The target is the DNA polymerase III delta subunit C-terminal domain-containing protein from Vibrio ishigakensis.

Target sequence: MLDELSSWLDKQGEGNMPELYKVLSAGAPLQLLEFGKKNDAFEQSLAAIEQFLQADFAHPNDFTSVVLKGDTISLLSAISISLLELQKSYFAPTQSVESHQTLRSLKSKLDYQQAFDMTQRLNQLVEQLTTHTGLNQELLISQWLIESKC

Starting nanobody, numbered sequentially along the chain: QVQLQESGGGLVQAGGSLRLSCAASGRTSSVTAMGWFRQAPGKEREFVAAIYLGSGATYDADSVKGRFAISRDNAKNTVYLQMNSLKPEDTAVYYCAALSVGGSSMKAENYDYWGQGTQVTVSS

The two are predicted to dock like this:
């Protein structure tokens, strides 16, 4: 049982429960304990992606700083799950996306192919970071986000 | 710029309730989270509660957990702080704040815009 996550979800109450967090809990329950307590790094990371994609001139520094200061692999993995939900939303109603204004905003900025490519590159990045040492993590994470603008 | 206007403060007896409101205006599209902070005389400003406007996820200080609830109405660009079971220790000026990007919603130094504050006084 994820008692701390359960407690946080109970506090949100019926109708206020973020649907995306229900999906995250099914995919990565141990890591979600950190997101569901007093750690808002996941929300910061999604917001940073959105702001980066909305701006004509933007630096990825807000995003990379959040990810590197937190649990990098856990955050990138949660973002990958979120992008998979975004991909689904191009083909069927997807409540985790429809109920999340940031994900709806990303959907308006990305088409399906861009979301798919972004997800694939992120999964490759996570694999690189988990299987290799000595990588310049800041550079690789920044490049991933920059490439999402095509 | 974003302008923030708090309302709903006042005098209340211990055990009572108040609901604070904060209306945002101006260039609100860049705001990703809104929060409430409070400052008692002679003390540092402290985090009370925050809400991410995109997801609706909320965070609150241990000192108010279970008693205060933050909520939002994105159509009105307004957030609320429902304060129940008020204690004399809750007496403070309550400030609404708005955060763009660049840090945790639970830290005052990360917030870009601030209201003028509204006084909450809890008598015993």
């Amino acid at each position: 049982m994820l008692d701390e996550l359960s407690s946080w979800l109970d506090k949100q109450g019926e109708g206020n429960m973020p649907e995306l967090y229900k999906v995250l809990s099914a995919g990565a329950p141990l890591q979600l304990l950190e997101f569901g307590k007093k750690n808002d790094a996941f929300e910061q990371s999604l917001a940073a992606i959105e702001q980066f994609l909305q701006a004509d001139f933007a630096h990825p520094n807000d995003f990379t700083s959040v990810v590197l200061k937190g649990d990098t692999i856990s955050l990138l993995s949660a973002i990958s799950i979120s992008l998979l939900e975004l991909q689904k939303s191009y083909f069927a109603p997807t409540q985790s996306v429809e109920s999340h204004q940031t994900l709806r905003s990303l959907k308006s900025k990305l088409d399906y192919q861009q979301a798919f490519d972004m997800t694939q590159r992120l999964n490759q990045l996570v694999e690189q970071l988990t299987t290799h040492t000595g990588l310049n993590q800041e550079l690789l994470i920044s490049q991933w986000l920059i490439e999402s603008k095509c | 710029q974003v302008q923030l206007q708090e309302s709903g403060g006042g005098l209340v007896q211990a055990g009572g309730s108040l609901r604070l409101s904060c209306a945002a205006s101006g260039r609100t599209s860049s705001v990703t989270a809104m929060g409430w902070f409070r400052q008692a005389p002679g003390k540092e400003r402290e985090f009370v509660a925050a809400i991410y406007l995109g997801s609706g996820a909320t965070y609150d200080a241990d000192s108010v957990k279970g008693r205060f609830a933050i909520s939002r109405d994105n159509a009105k660009n307004t957030v609320y702080l429902q304060m129940n079971s008020l204690k004399p220790e809750d007496t403070a000026v309550y400030y609404c704040a708005a955060l763009s990007v660049g840090g945790s919603s639970m830290k005052a130094e990360n917030y870009d815009y601030w209201g003028q504050g509204t006084q909450v006084t809890v008598s015993s």

All structures and changes in binding described here are computed, not measured.

## Variant 1: Ser55

S55Q makes predicted binding much weaker than in the reference, the best design so far (here the starting nanobody). Ser55, in the binder's CDR2 loop, hydrogen-bonds to target Glu43 and rests against target His100. With glutamine, no reliable complex emerges, suggesting that its polar group reaches too far for this site.

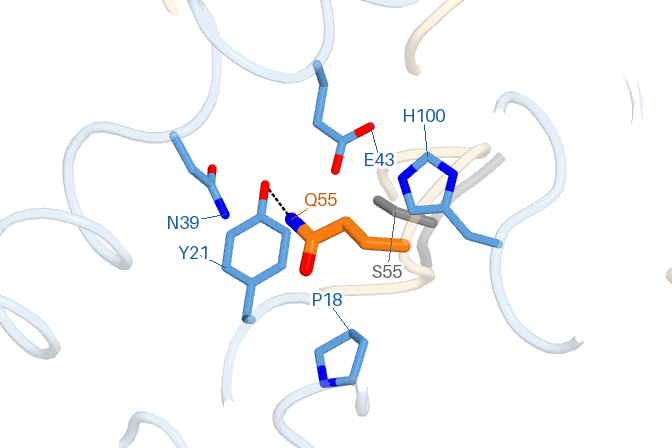
S55Q near target Glu43 and His100, with the old side chain gray, the new one orange and target residues blue. Throughout, dashed lines are the polar contacts of just the one model drawn; the text follows the consensus of the predictions, so the two can differ.

## Variant 2: Gly54 and Ala57

With G54D+A57G, the binder is predicted to grip the target far worse. In CDR2, Gly54 makes a backbone-to-backbone hydrogen bond with target Gln101, while Ala57 touches target Trp8 and Glu43. The variant cannot be placed with confidence, and either the added charge or the lost methyl group could be responsible.

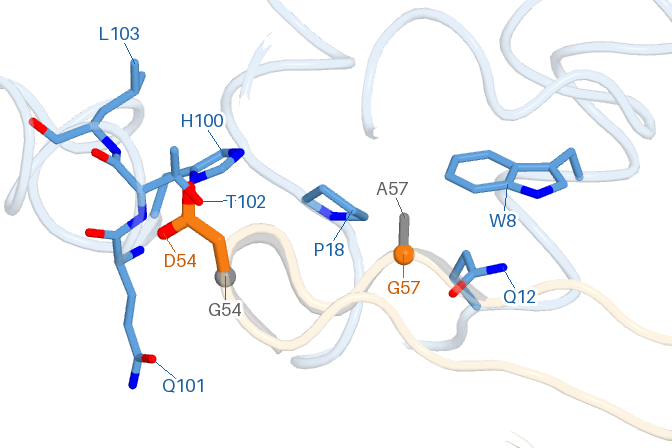
G54D+A57G laid onto the reference pose, near target Trp8 and Gln101.

## Variant 3: Ser105

S105Y is expected to lower affinity sharply. Ser105, in CDR3, hydrogen-bonds to target Asp40 through both backbone and side chain. Tyrosine keeps a hydroxyl but carries it beyond a bulky ring, which may explain why no dependable pose is found.

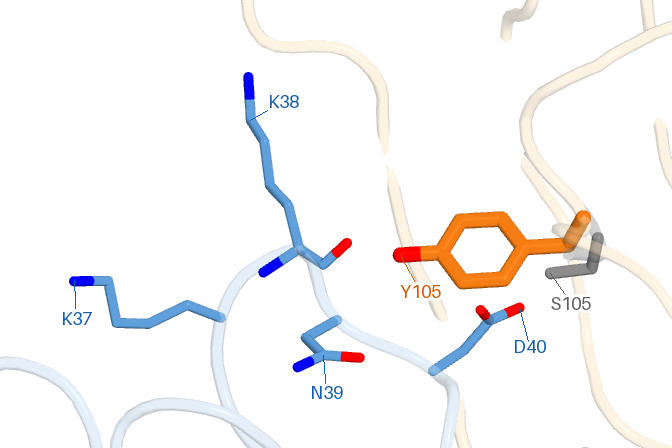
S105Y laid onto the reference pose, beside target Asn39 and Asp40.

## Variant 4: Gly54 and Ser100

On this prediction, G54N+S100R would leave binding about the same. Asn54 keeps the backbone bond to target Gln101 and adds hydrogen bonds to target Glu50 and Thr102, but the binder's framework residue Asn74 loses its bond to Gln101. Neither serine nor arginine at CDR3 position 100 makes steady contact. The reference stands.

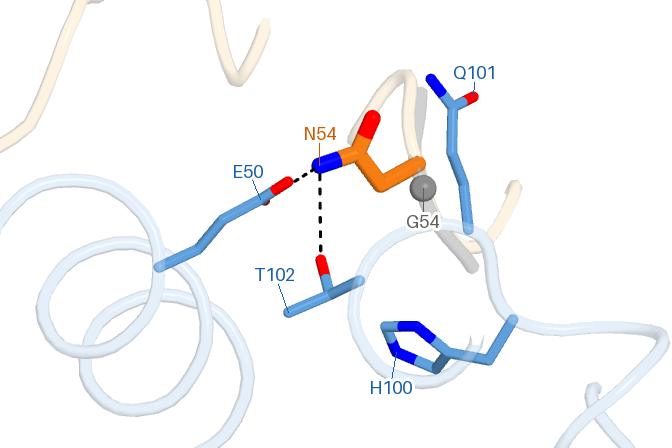
G54N near target Glu50, Gln101 and Thr102.

## Variant 5: Thr58 and Ser105

As a variant of the reference, T58R+S105G is a much weaker predicted binder. Thr58, in CDR2, hydrogen-bonds to target Gln12 and, through its backbone, to target Trp8. Arginine is far longer, while glycine at 105 removes a hydroxyl that bonds to target Asp40. The pose becomes uncertain, and the two effects cannot be separated.

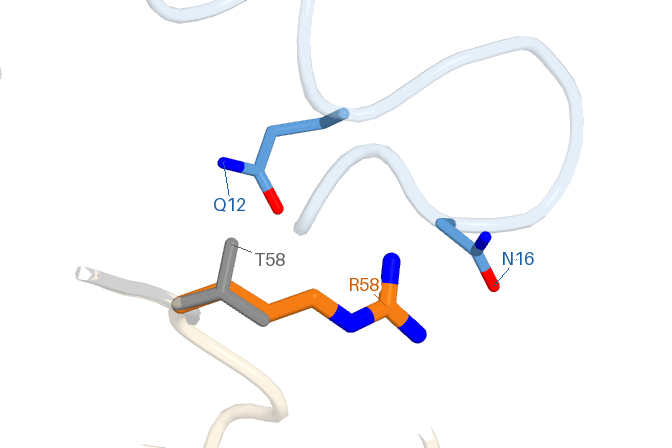
T58R laid onto the reference pose, near target Gln12 and Asn16.

## Variant 6: Ser104

The S104H variant seems, in the model, to bind far less strongly than the reference. Ser104, in CDR3, hydrogen-bonds to target Asp40 and uses its backbone to bond to target Gln44. Histidine yields no convincing complex, perhaps because its ring cannot fit where the loop meets the target helix.

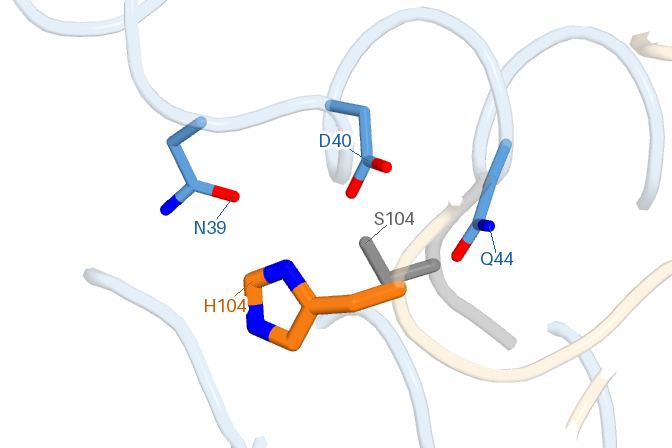
S104H beside target Asn39, Asp40 and Gln44.

## Variant 7: Gly103 and Ser104

G103E+S104L makes computed binding much weaker. Gly103 only grazes target Gln44, and leucine cannot replace the bond from the Ser104 hydroxyl to target Asp40. The binder finds no well-defined position. Crowding of CDR3 is plausible, as with histidine, although neither change is tested alone.

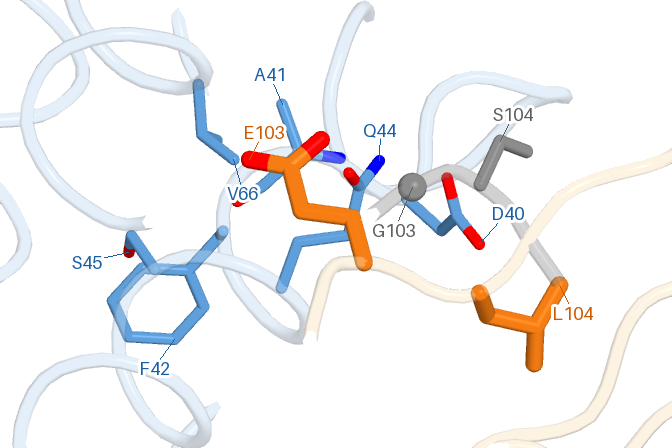
G103E+S104L laid onto the reference pose, near target Asp40 and Gln44.

## Variant 8: Ser100 and Lys107

With S100R+K107T, the binder is predicted to grip the target better. Unlike the serine, Arg100 brushes target Gln51 and Phe57, while CDR3 position 107 has no steady contact before or after. Binder Thr58 gains a backbone bond to target Gln12, and binder Val101 loses touch with Gln51. These small differences do not clearly explain the gain. Both changes enter the reference.

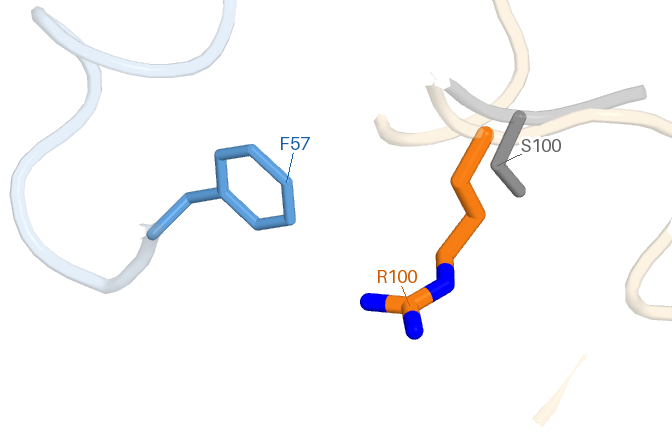
S100R near target Phe57.

## Variant 9: Thr32 and Leu53

T32N+L53P is expected to reduce affinity greatly. In CDR1, Thr32 lies against target Ala47 and Gln51, whereas asparagine keeps only Ala47. In CDR2, proline gives up the light contact of Leu53 with target Gln101, and binder Asn74 loses its bond to that residue. Poorer packing, an altered backbone or both may be to blame.

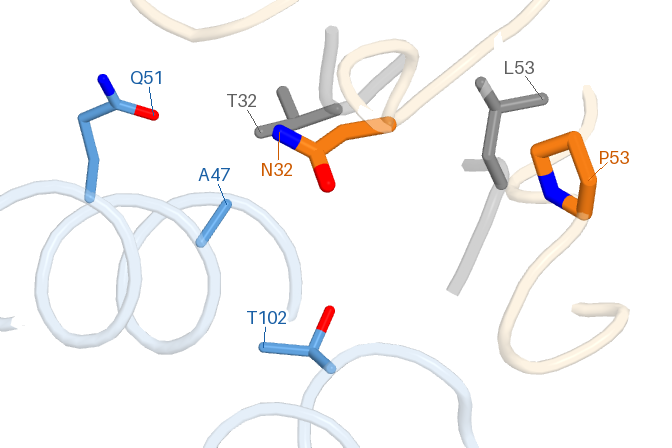
T32N+L53P near target Ala47, Gln51 and Thr102.

## Variant 10: Val101

On this prediction, V101L would make binding stronger. Val101, in CDR3, touches target Ala48 and Asp62. Leucine keeps both and also reaches Gln44, probably covering the helical surface better.

The pose shifts too. Binder Thr32 trades target Gln51 for Gln44, Tyr52 gains a hydrogen bond to Gln44, and Ser55 meets target Pro18. Meanwhile, binder Ala57 leaves target Glu43, and Thr58 loses its backbone bond to target Gln12. V101L is carried forward.

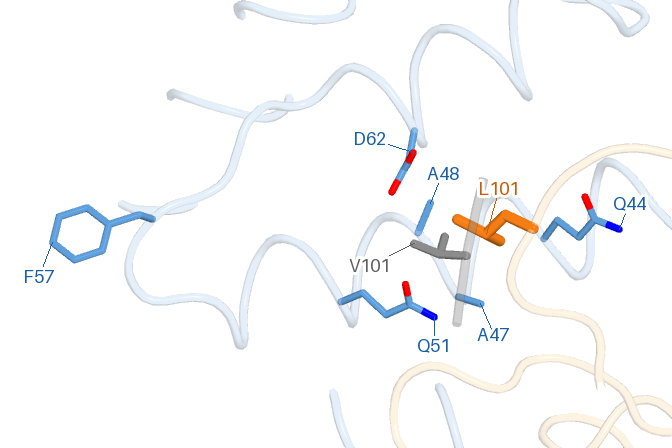
V101L among target Gln44, Ala48 and Asp62.

## Variant 11: Gly54

As a variant of the new reference, G54N is a far weaker predicted binder. Asparagine retains the backbone bond to target Gln101, leans on that residue and bonds to target Thr102. However, the pose moves. Binder Leu101 and Ser104 gain contacts, but Thr32, Ser55 and Tyr59 lose theirs with target Gln44, Pro18 and Asn39, respectively.

The same change appears harmless alongside S100R in variant 4, so its cost may depend on the surrounding sequence and pose.

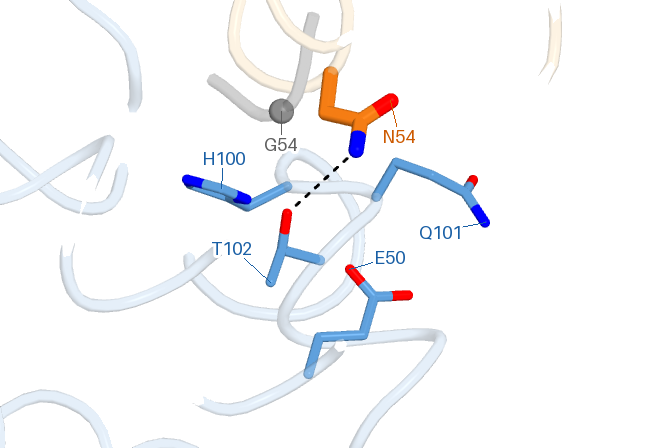
G54N beside target His100, Gln101 and Thr102.

## Variant 12: Gly54 and Leu99

The G54T+L99V variant appears to bind much less strongly in the prediction. Threonine puts a branched side chain beside the backbone bond to target Gln101, and valine shortens a CDR3 residue that lightly touches target Gln44. No trustworthy pose results, and either change could account for that.

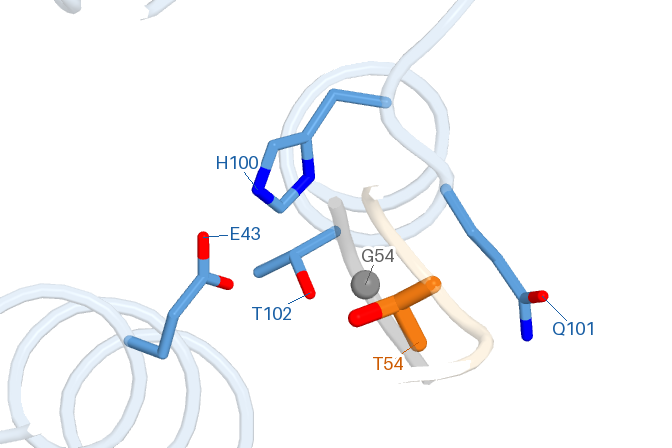
G54T near target Glu43, Gln101 and Thr102.

## Variant 13: Tyr59

Y59H makes predicted binding stronger. Tyr59, in CDR2, hydrogen-bonds to the backbone of target Asn39. Histidine also bonds to Asn39 and additionally lies against target Lys37, while binder Tyr52 gains contact with Asn39. The smaller polar ring may allow a closer fit. Y59H joins the reference.

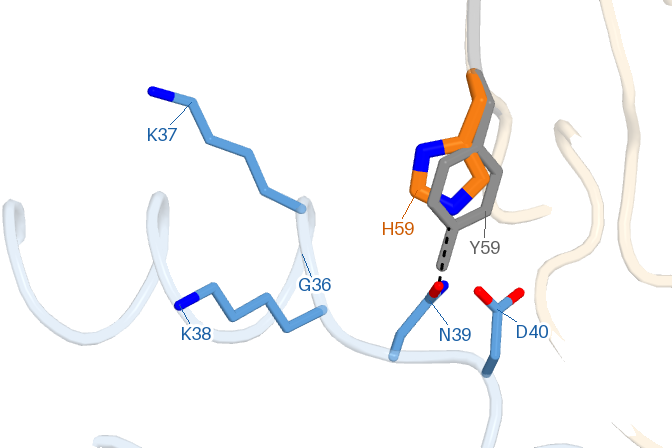
Y59H beside target Lys37 and Asn39.

## Variant 14: Ser105

With S105R, the binder is predicted to grip the target worse. Arginine keeps the backbone bond to target Asp40, replaces the hydroxyl's bond with a salt bridge and also bonds to target Asn39. Yet binder His59 loses both Lys37 and Asn39. The long side chain seems to compete with its neighbor, at a cost that charge pairing does not repay.

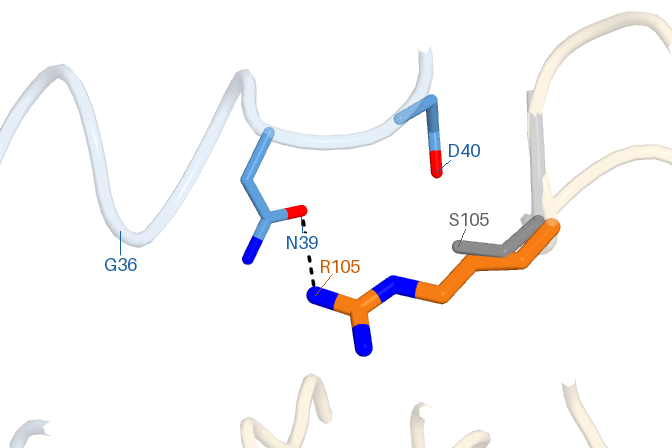
S105R near target Asn39 and Asp40.

## Variant 15: Leu101

L101F is expected to leave affinity essentially intact. Phenylalanine retains leucine's contacts with target Gln44, Ala48 and Asp62, and extends to Ala47, Gln51 and Val66. The site evidently has room for a ring, but the wider contact brings no clear benefit. Leucine stays.

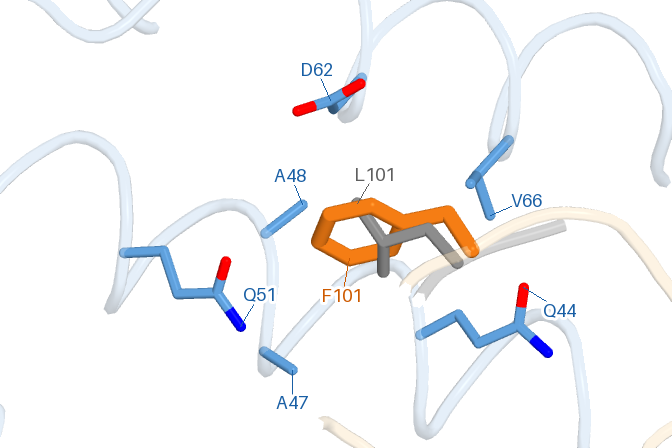
L101F among target Gln44, Ala47, Ala48, Gln51, Asp62 and Val66.

## Variant 16: Leu99

On this prediction, L99S would make binding far weaker. Leu99 now rests against target Gln44, and serine makes no steady contact. Binder Thr32 and Tyr52 also stop packing against Gln44, although Ser55 gains target Tyr21. Leucine's nonpolar bulk probably supports the whole cluster around Gln44.

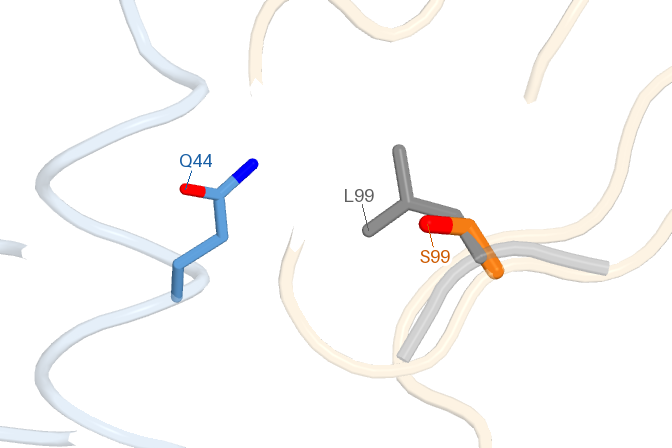
L99S near target Gln44.

## Variant 17: Ala57

As a variant of the reference, A57P is a much weaker predicted binder. Alanine and proline both touch target Pro18 and Tyr21, so the losses lie elsewhere: binder Thr32 leaves target Gln44, Ser55 leaves Pro18, and Asn74 no longer bonds to target Gln101. Proline's constrained backbone may distort CDR2 and unsettle its neighbors.

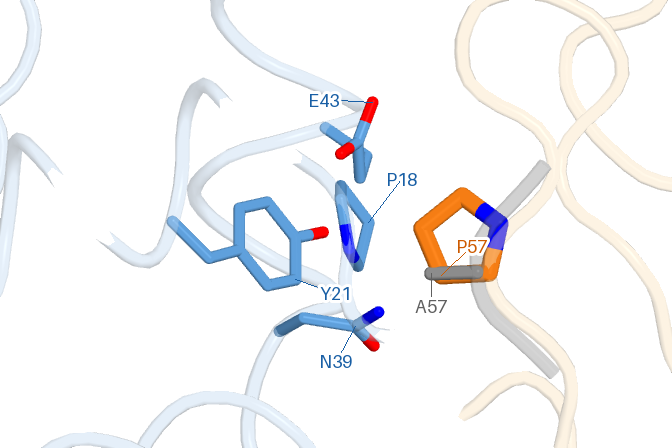
A57P beside target Pro18 and Tyr21.

## Variant 18: Gly102

The modelled G102E variant seems to bind far less strongly than the reference. The backbone of Gly102, in CDR3, hydrogen-bonds to target Gln44. Glutamate makes no steady contact, and the binder adopts a different pose. Its bulk or its charge, near the target's acidic residues, may disfavor the original arrangement.

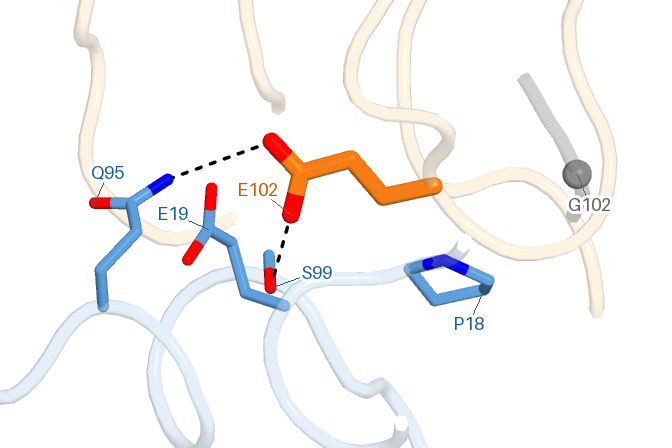
G102E with the old binder laid onto the new pose, near target Pro18, Glu19, Gln95 and Ser99.

## The best design

The best design is variant 13, which carries Y59H+S100R+V101L+K107T. It has a confidently modelled interface and is predicted to bind far better than the starting nanobody.

Final sequence: QVQLQESGGGLVQAGGSLRLSCAASGRTSSVTAMGWFRQAPGKEREFVAAIYLGSGATHDADSVKGRFAISRDNAKNTVYLQMNSLKPEDTAVYYCAALRLGGSSMTAENYDYWGQGTQVTVSS

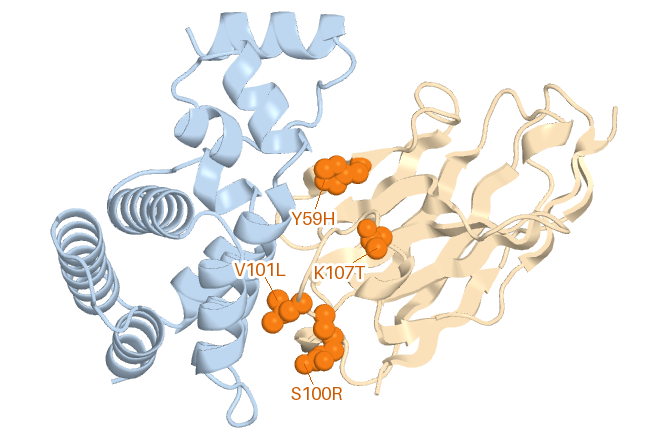
The final complex, with the target pale blue, the binder pale orange and the changed side chains as orange spheres.

The predictions favor a binder centered on target Asp40 and Gln44. Binder Tyr52 hydrogen-bonds to both, Ser105 holds Asp40, and the backbones of Gly102 and Gly103 bond to Gln44. Around Gln44, the preferred packing comes from Thr32, a leucine at 99 and a sizeable hydrophobic side chain at 101, where leucine and phenylalanine do about equally well.

In CDR2, the predictions favor glycine at 54 against the backbone of target Gln101, a short hydroxyl at 55 for target Glu43, alanine at 57 against target Pro18 and Tyr21, and histidine at 59 for target Lys37 and Asn39. Framework Asn74 adds another bond to Gln101. Arg100 and Thr107 are supported only as a pair.

The changes to avoid, on these predictions, are larger side chains at binder positions 54, 55, 102, 104 and 105, proline at 57, and a small polar residue at 99. Even a new hydrogen bond or salt bridge can be a poor trade when neighboring residues lose their hold on the target.